# Mutating a nanobody against the toxin RelE

The target was the addiction module toxin RelE from Rhodospirillales: MRVISKKKLRQFWEMQGRENSKTELEVWYDVTNKAQWQHFDDVKQSFGSRVDLAYGKTVFDVRNNKYRLICSIDYQRHGVLVLWIGTHKEYDELNKNKGKKLKEL

The starting nanobody (VHH), numbered sequentially along its chain, was: EVQLVESGGGLVQPGGSLRLSCAASGRSISDYIMGWFRQAPGQEREFVALILWSPTIKDYSDSAKGRFTISRDNAKNTVYLQMNSLKPEDTGVYFCAASEGTDDDWDYWGQGTQVTVSS

Computed backbone of the complex, before any changes:
Amino acid sequence: MRVISKKKLRQFWEMQGRENSKTELEVWYDVTNKAQWQHFDDVKQSFGSRVDLAYGKTVFDVRNNKYRLICSIDYQRHGVLVLWIGTHKEYDELNKNKGKKLKEL
Amino acid sequence: EVQLVESGGGLVQPGGSLRLSCAASGRSISDYIMGWFRQAPGQEREFVALILWSPTIKDYSDSAKGRFTISRDNAKNTVYLQMNSLKPEDTGVYFCAASEGTDDDWDYWGQGTQVTVSS
């Protein structure tokens, strides 16, 4: 898959207090960059219980529930758009009120 | 290689709307990720919006989200930016850009169109 963009991942792990996300985000990037996902079941095969769908977006668990990564995936052109990265607590705020803010991403 | 020409800029009052167009020639935009950027005087060029090959996969800057809409019409080889609820802070030169799909690289740029939001 073509990831748009690795810069957004790097900007996150360069933030103070986010440095321990680097290794797992780099692993996520390597797995995703090498993958040829045709549908969500392929994503689920790659990441197992660490990936789910929410309101048409694909949500990844990074570093044992510490971080969340939200993407939109173009399966036809093999593109993965990184929409948002944050802590699990920040994700819970997005998902409040029946996912109001999460739907707006 | 693709050539990009922006149009639709102008002078508008705060709260007003403008629709920018980006006409492409030389190649079909169907093979490109398309984006809009802007530059105010004395500032660096900043991201506004992008749209992937699918017309439904989009992203916006925080300042654009909820007010601006990027769209593409591959049949007309054109990309649009609908700008609503314009503010003086939106003043700047707006650039259309195209990417061949290498991550952070924008390979082709238009010359820009001026947007001025003033009372």

Every structure and every verdict on binding here came from computation, and none was measured.

## 1. G101P

Binder Gly101, in CDR3, only grazed Arg2 on the target's N-terminal strand. Replacing it with proline was predicted to weaken binding relative to the starting design, the first reference.

The loss came despite new hydrogen bonds to Arg2 from binder Ser99 and from the backbones of Pro101 and Asp103, so the contacts did not explain it. Glycine can adopt backbone shapes closed to other residues, and the loop may have needed that freedom.

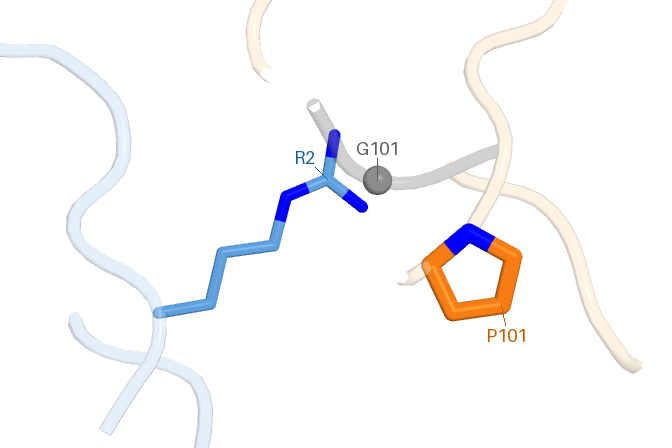
G101P beside target Arg2, with the old side chain in gray, the new one in orange and target residues in blue. Each close-up shows one of several predicted models, with close polar atoms joined by dashes; a bond that most other predictions lack is treated as absent in the text.

## 2. E100D and G101P

This candidate paired the same proline with a shorter acid at CDR3 position 100. Binder Glu100, like Gly101, had made only glancing contact with target Arg2. The modelled interaction got much weaker, and the nanobody could not be placed reliably on the target.

Proline alone had cost less, which suggested that aspartate added to the harm, at least beside a stiffened backbone.

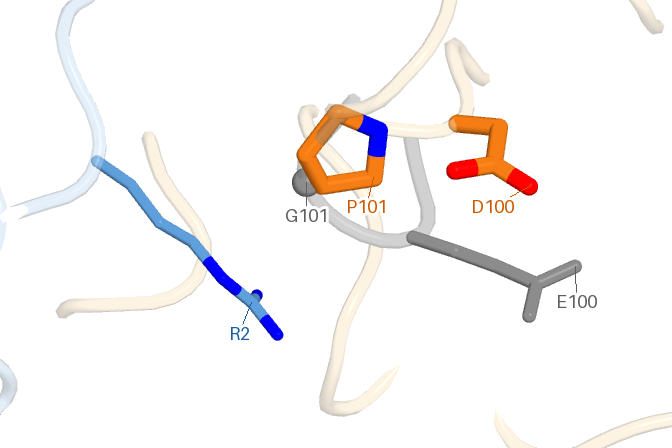
E100D and G101P, shown with target Arg2.

## 3. S30R and S54P

Binder Ser30 in CDR1 formed a backbone hydrogen bond with target Arg77, a loop residue, and Ser54 in CDR2 formed one with target Asp74, on a strand. Mutating them to arginine and proline was predicted to impair binding severely.

No trustworthy complex emerged. Arginine may have been repelled by Arg77, while proline, which has no amide hydrogen, may have disturbed the backbone near Asp74. Their effects could not be separated.

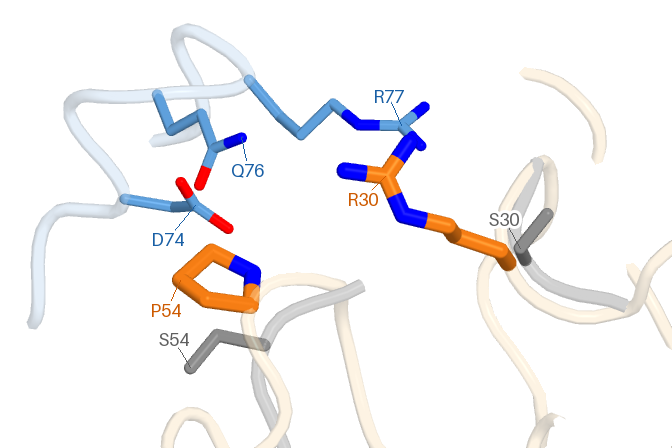
S30R and S54P laid onto the reference pose, near target Asp74, Gln76 and Arg77.

## 4. D59P and D104E

Binder Asp59 in CDR2 made a salt bridge with target Lys8 and rested against Leu81 and Leu83. Binder Asp104 in CDR3 hydrogen-bonded to target Ser5 and lay against Lys7. Together, proline at 59 and glutamate at 104 were predicted to be strongly deleterious.

The binding mode became uncertain. Proline removed the charge that paired with Lys8, a plausible cause, but the longer acid at 104 might also have fitted poorly.

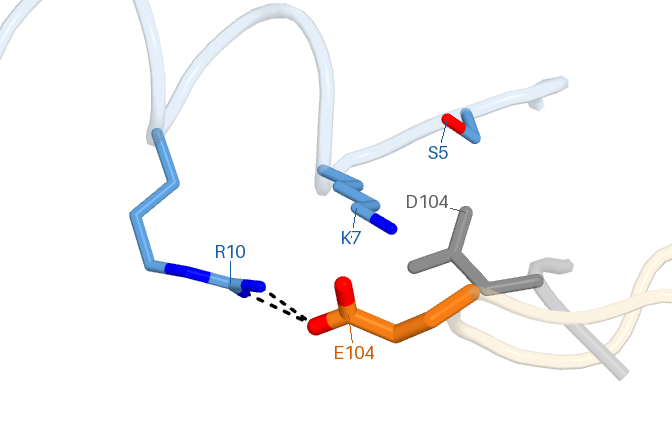
D104E with target Ser5, Lys7 and Arg10.

## 5. D31Y and G101Y

Tyrosines replaced binder Asp31, the CDR1 salt-bridge partner of target Arg77, and Gly101, which skimmed target Arg2. Predicted binding weakened sharply.

Tyr101 packed against Arg2, and binder Trp53 reached target Ile4, but Tyr31 found no stable partner. The lost charge pair, the lost glycine or both probably outweighed the added packing.

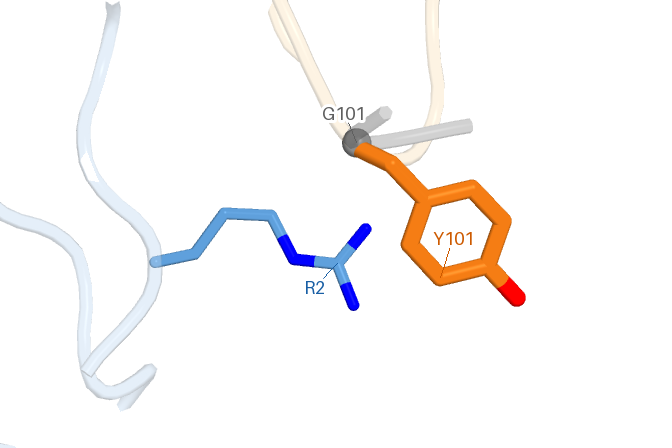
G101Y next to target Arg2.

## 6. E100K and D104Y

Both mutations removed acids from CDR3: Glu100, at the edge of target Arg2, and Asp104, which met target Ser5 and Lys7. The pair was predicted to weaken binding greatly and left no dependable pose.

This part of RelE is rich in arginine and lysine. Making the facing loop more positive probably worked against it, although the bulk of tyrosine could also have mattered.

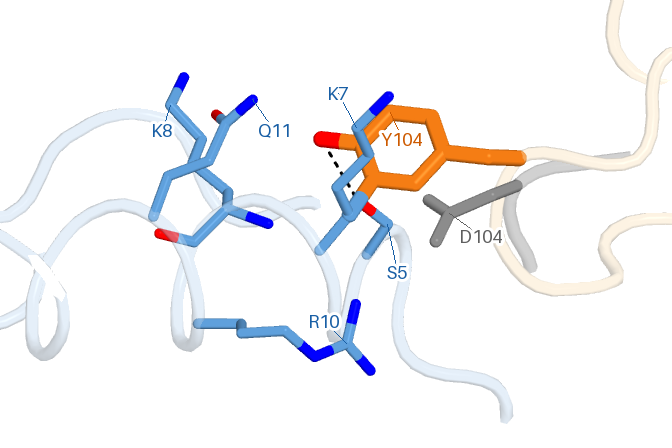
D104Y among target Ser5, Lys7, Lys8, Arg10 and Gln11.

## 7. T56D and I57L

In CDR2, binder Thr56 had no lasting contact with the target, while Ile57 lay across the strand residues Ser72, Asp74 and Leu81. With aspartate at 56 and leucine at 57, the modelled interaction got stronger, and this candidate became the reference.

Leu57 kept those partners and added target Gly79, whereas Asp56 remained out of contact. Binder Leu52 and Trp53 settled onto target Ile4, and Trp53 hydrogen-bonded to the backbone of Arg77. Meanwhile binder Ser30 and Asp31 let go of Arg77, and Leu50 left Leu81. Leucine's shape may have suited the strands better, or the added acid may have complemented a basic target; neither was tested alone.

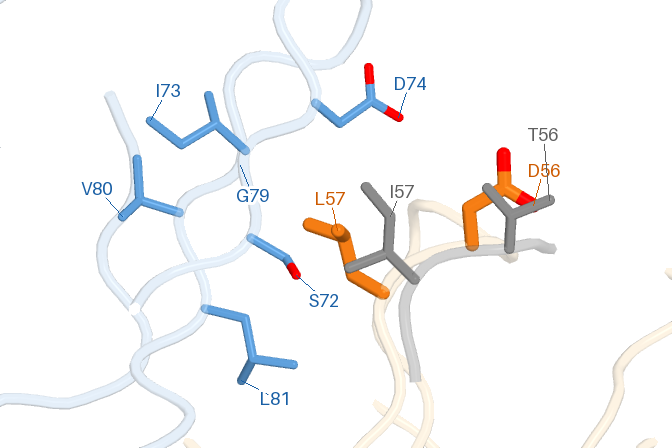
T56D and I57L with target Ser72, Asp74, Gly79 and Leu81.

## 8. T102Y

Binder Thr102 in CDR3 lightly brushed target Ile4 and Ser5. Tyrosine here was predicted to be beneficial and was carried into the new reference.

Tyr102 packed against target Arg2. An aromatic ring offers a broad surface for arginine's flat, charged end, which may explain the gain. Binder Ser30 and Asp31 also recovered their bonds to Arg77, and Leu50 met Ile4, while Leu52 and Trp53 left Ile4 and Trp53 lost its hydrogen bond to Arg77.

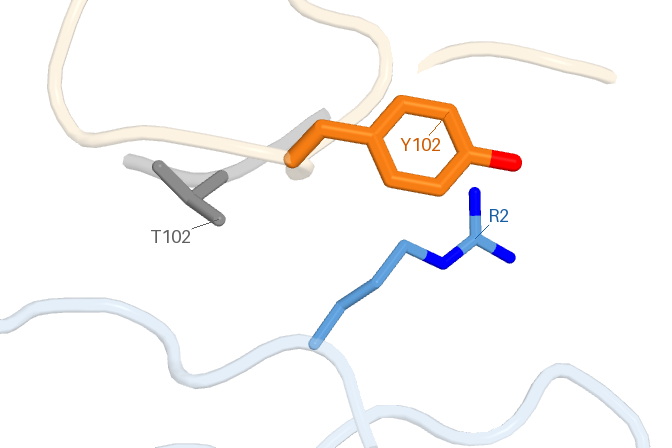
T102Y beside target Arg2, with the previous binder laid onto the new pose.

## 9. G101A

In this reference, binder Gly101 made faint contact with target Arg2 and Val3. Adding just a methyl group was predicted to impair binding heavily.

Ala101 still only skimmed Arg2. Binder Ser30 and Asp31 released Arg77 and Leu50 left Ile4, while Leu52 and Trp53 returned to their contacts from candidate 7. That arrangement had accompanied a gain before, so it was an incomplete explanation. Proline and alanine had now each been deleterious alone, which pointed to a need for glycine's backbone freedom.

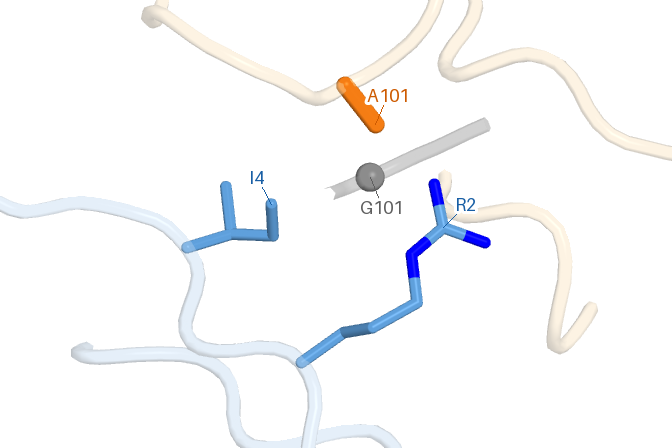
G101A near target Arg2 and Ile4.

## 10. S30R and L57V

Arginine replaced binder Ser30, whose backbone bonded to target Arg77, and valine replaced Leu57, which now leaned on target Asp74. The modelled interaction became far weaker.

Arg30 kept the backbone bond, and Val57 touched Ser72, Asp74 and Leu81. Binder Leu50 moved from Ile4 to Leu81, and Ser54 regained its bond to Asp74. However, Trp53 lost target Gly79, and framework Lys65 lost a hydrogen bond to the backbone of target Glu104. Repulsion between Arg30 and Arg77 would fit both this result and candidate 3, but the smaller valine could have contributed.

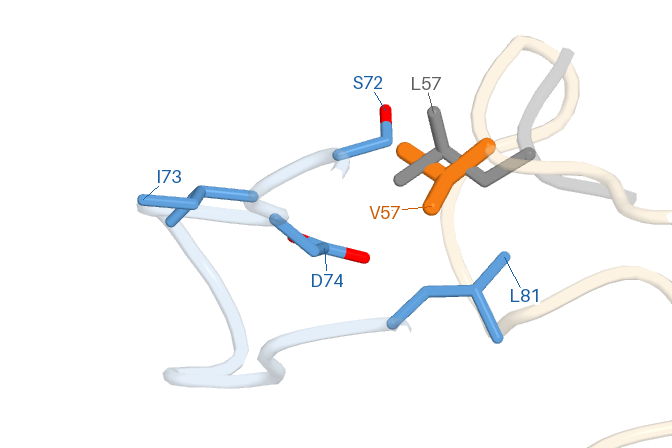
L57V with target Ser72, Ile73, Asp74 and Leu81.

## 11. S28T

Binder Ser28 in CDR1 had no persistent target partner. Its mutation to threonine was predicted to be highly deleterious.

Thr28 stayed out of contact too, yet the interface shifted as in candidate 9, including the loss of the Ser30 and Asp31 bonds to target Arg77. The branched side chain may have altered the shape of CDR1, though the contacts did not account for so large an effect.

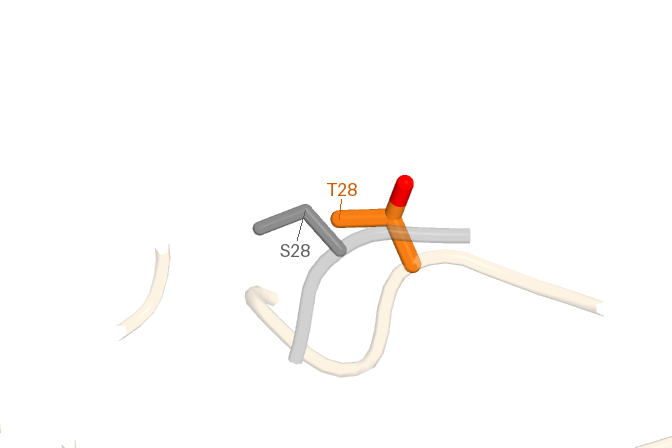
S28T, with no target residue close enough to be drawn.

## 12. S54D and E100M

Binder Ser54 now sat at the fringe of target Asp74, and Glu100 held target Arg2 through a backbone hydrogen bond. Aspartate and methionine at these positions were predicted to improve binding, and both entered the reference.

Asp54 remained marginal, Met100 preserved the backbone bond, and binder Leu57 added packing on target Ser72. Such small changes neither explained the gain nor showed which mutation produced it. They did suggest that the hold on Arg2 needed no acid at position 100.

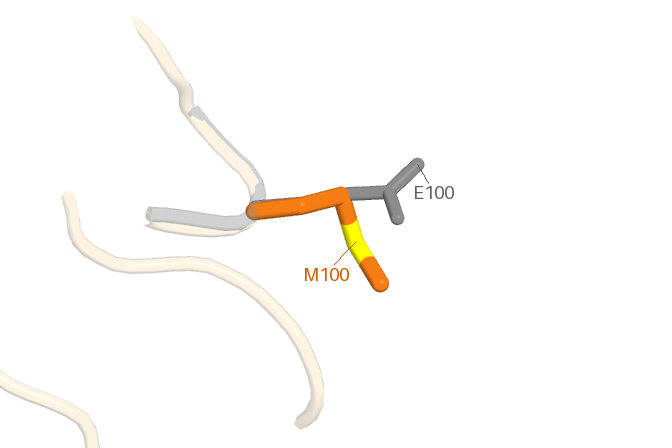
E100M, with no target residue near enough to appear.

## 13. S30F and L57P

Phenylalanine took the place of binder Ser30, bonded through its backbone to target Arg77, and proline that of Leu57, which covered target Ser72 and Asp74. A large weakening of binding was predicted, with no credible placement of the nanobody.

Proline may have distorted CDR2 while giving up leucine's reach, and the ring at 30 may have crowded CDR1. Either could have been responsible.

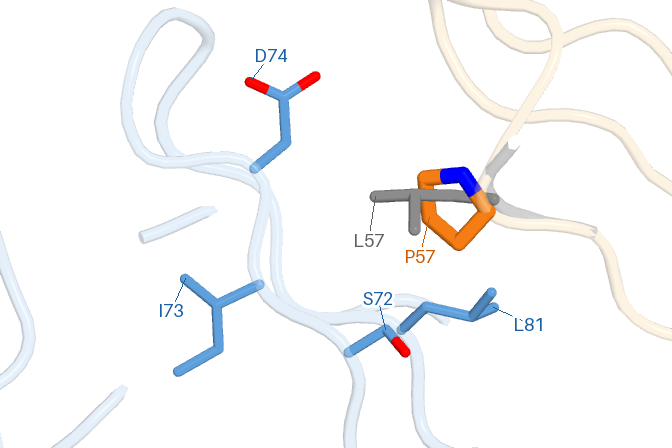
L57P laid onto the reference pose, with target Ser72, Ile73, Asp74 and Leu81.

## 14. L50G and W53Y

In CDR2, binder Leu50 rested on target Ile4, and Trp53 spanned target Arg2, Arg77 and Gly79. When they became glycine and tyrosine, the modelled interaction got much weaker and its geometry was left unresolved.

Glycine removed a hydrophobic side chain entirely, and tyrosine offered a smaller ring. Together they probably left the middle of the interface underfilled.

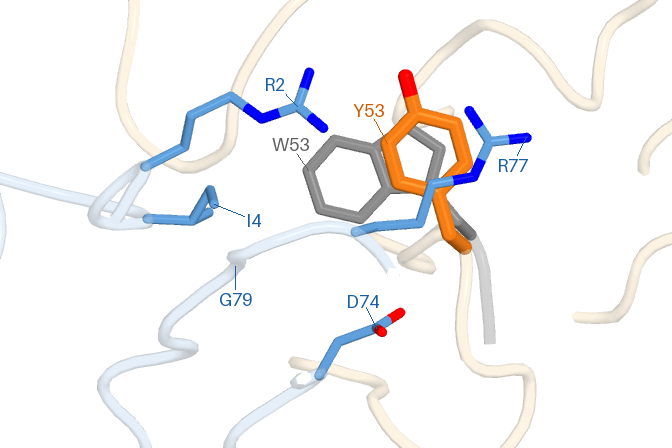
W53Y laid onto the reference pose, among target Arg2, Ile4, Asp74, Arg77 and Gly79.

## 15. L57K and D104Q

Binder Leu57 lay on target Ser72 and Asp74, while Asp104 nestled against the helical target residues Lys6 and Lys7 and hydrogen-bonded to their backbones. Lysine at 57 with glutamine at 104 was predicted to impair binding substantially.

Lys57 touched Ser72, Ile73 and Asp74 without forming a salt bridge. Gln104 bonded to the backbones of Val3 and Lys6 and packed on Lys6, but lost Lys7. A short acid may suit the start of this basic helix best, consistent with candidates 4 and 6, although position 104 was never mutated alone.

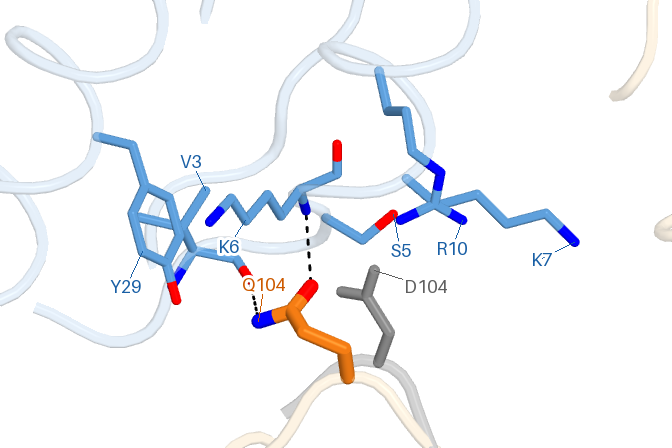
D104Q with target Val3, Ser5, Lys6, Lys7 and Arg10.

## 16. K58R and Y102T

Binder Lys58 in CDR2, only loosely touching target Leu81 and Leu83, became arginine. Tyr102, packed against target Arg2, reverted to threonine. The combination was predicted to weaken binding by a wide margin.

Arg58 was just as peripheral, and Thr102 scarcely reached Arg2. Binder Lys65 gained packing on target Leu105, while Leu57 lost Ser72. Since T102Y alone had been beneficial, losing the ring was a likely contributor, though an effect of K58R could not be excluded.

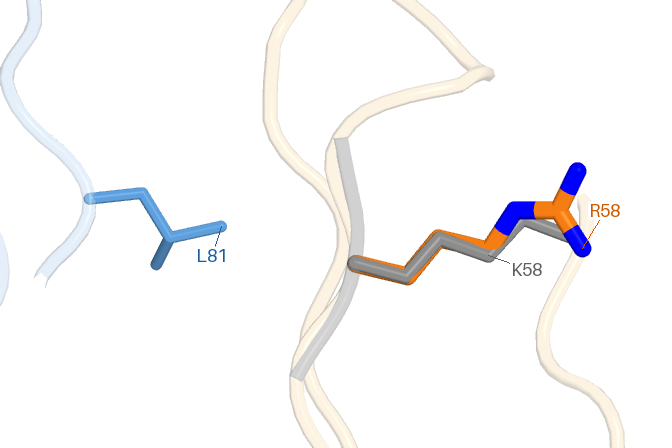
K58R beside target Leu81.

## The resulting design

Candidate 12 was the best overall, carrying S54D, T56D, I57L, E100M and T102Y. It was predicted to bind far more strongly than the starting nanobody, with a confidently modelled interface.

Its sequence was: EVQLVESGGGLVQPGGSLRLSCAASGRSISDYIMGWFRQAPGQEREFVALILWDPDLKDYSDSAKGRFTISRDNAKNTVYLQMNSLKPEDTGVYFCAASMGYDDDWDYWGQGTQVTVSS

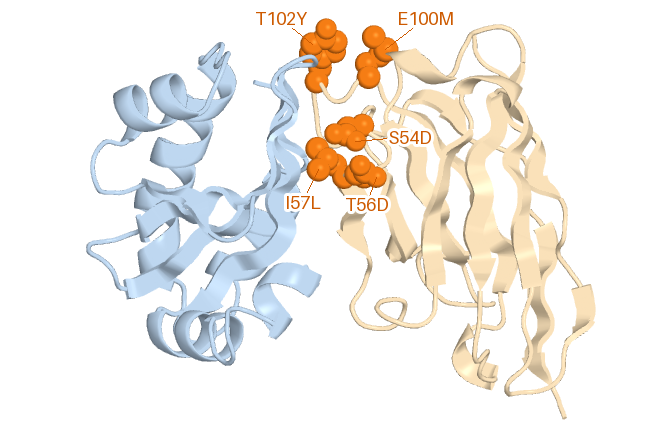
The final complex, with the target in pale blue, the binder in pale orange and the side chains that differ from the start as orange spheres.

## What the predictions favored against RelE

The predictions favored hydrophobic side chains over the target's strands: binder Ile33 and Leu50 on Ile4, Leu52 on Leu81, and Leu57 on Ser72 and Asp74. The large ring of binder Trp53 covered target Arg2, Arg77 and Gly79. An aromatic at binder position 102, packed against Arg2, was the only mutation predicted to help on its own.

Around this core, short binder acids met basic target residues: Asp31 at Arg77, Asp59 at Lys8, and Asp104 at Lys6 and Lys7. Hydrogen bonds involving backbone completed the interface, from binder Ser30 to Arg77, Met100 to Arg2, and Lys65 to target Glu104.

The clearest changes to avoid were replacing binder Gly101 and mutating Ser28 to threonine, each predicted to be deleterious alone. With less certainty, because the mutations came in pairs, the predictions also disfavored added positive charge, bulky residues at 30, prolines or smaller hydrophobic side chains in CDR2, and replacing the aspartates at 31, 59 and 104.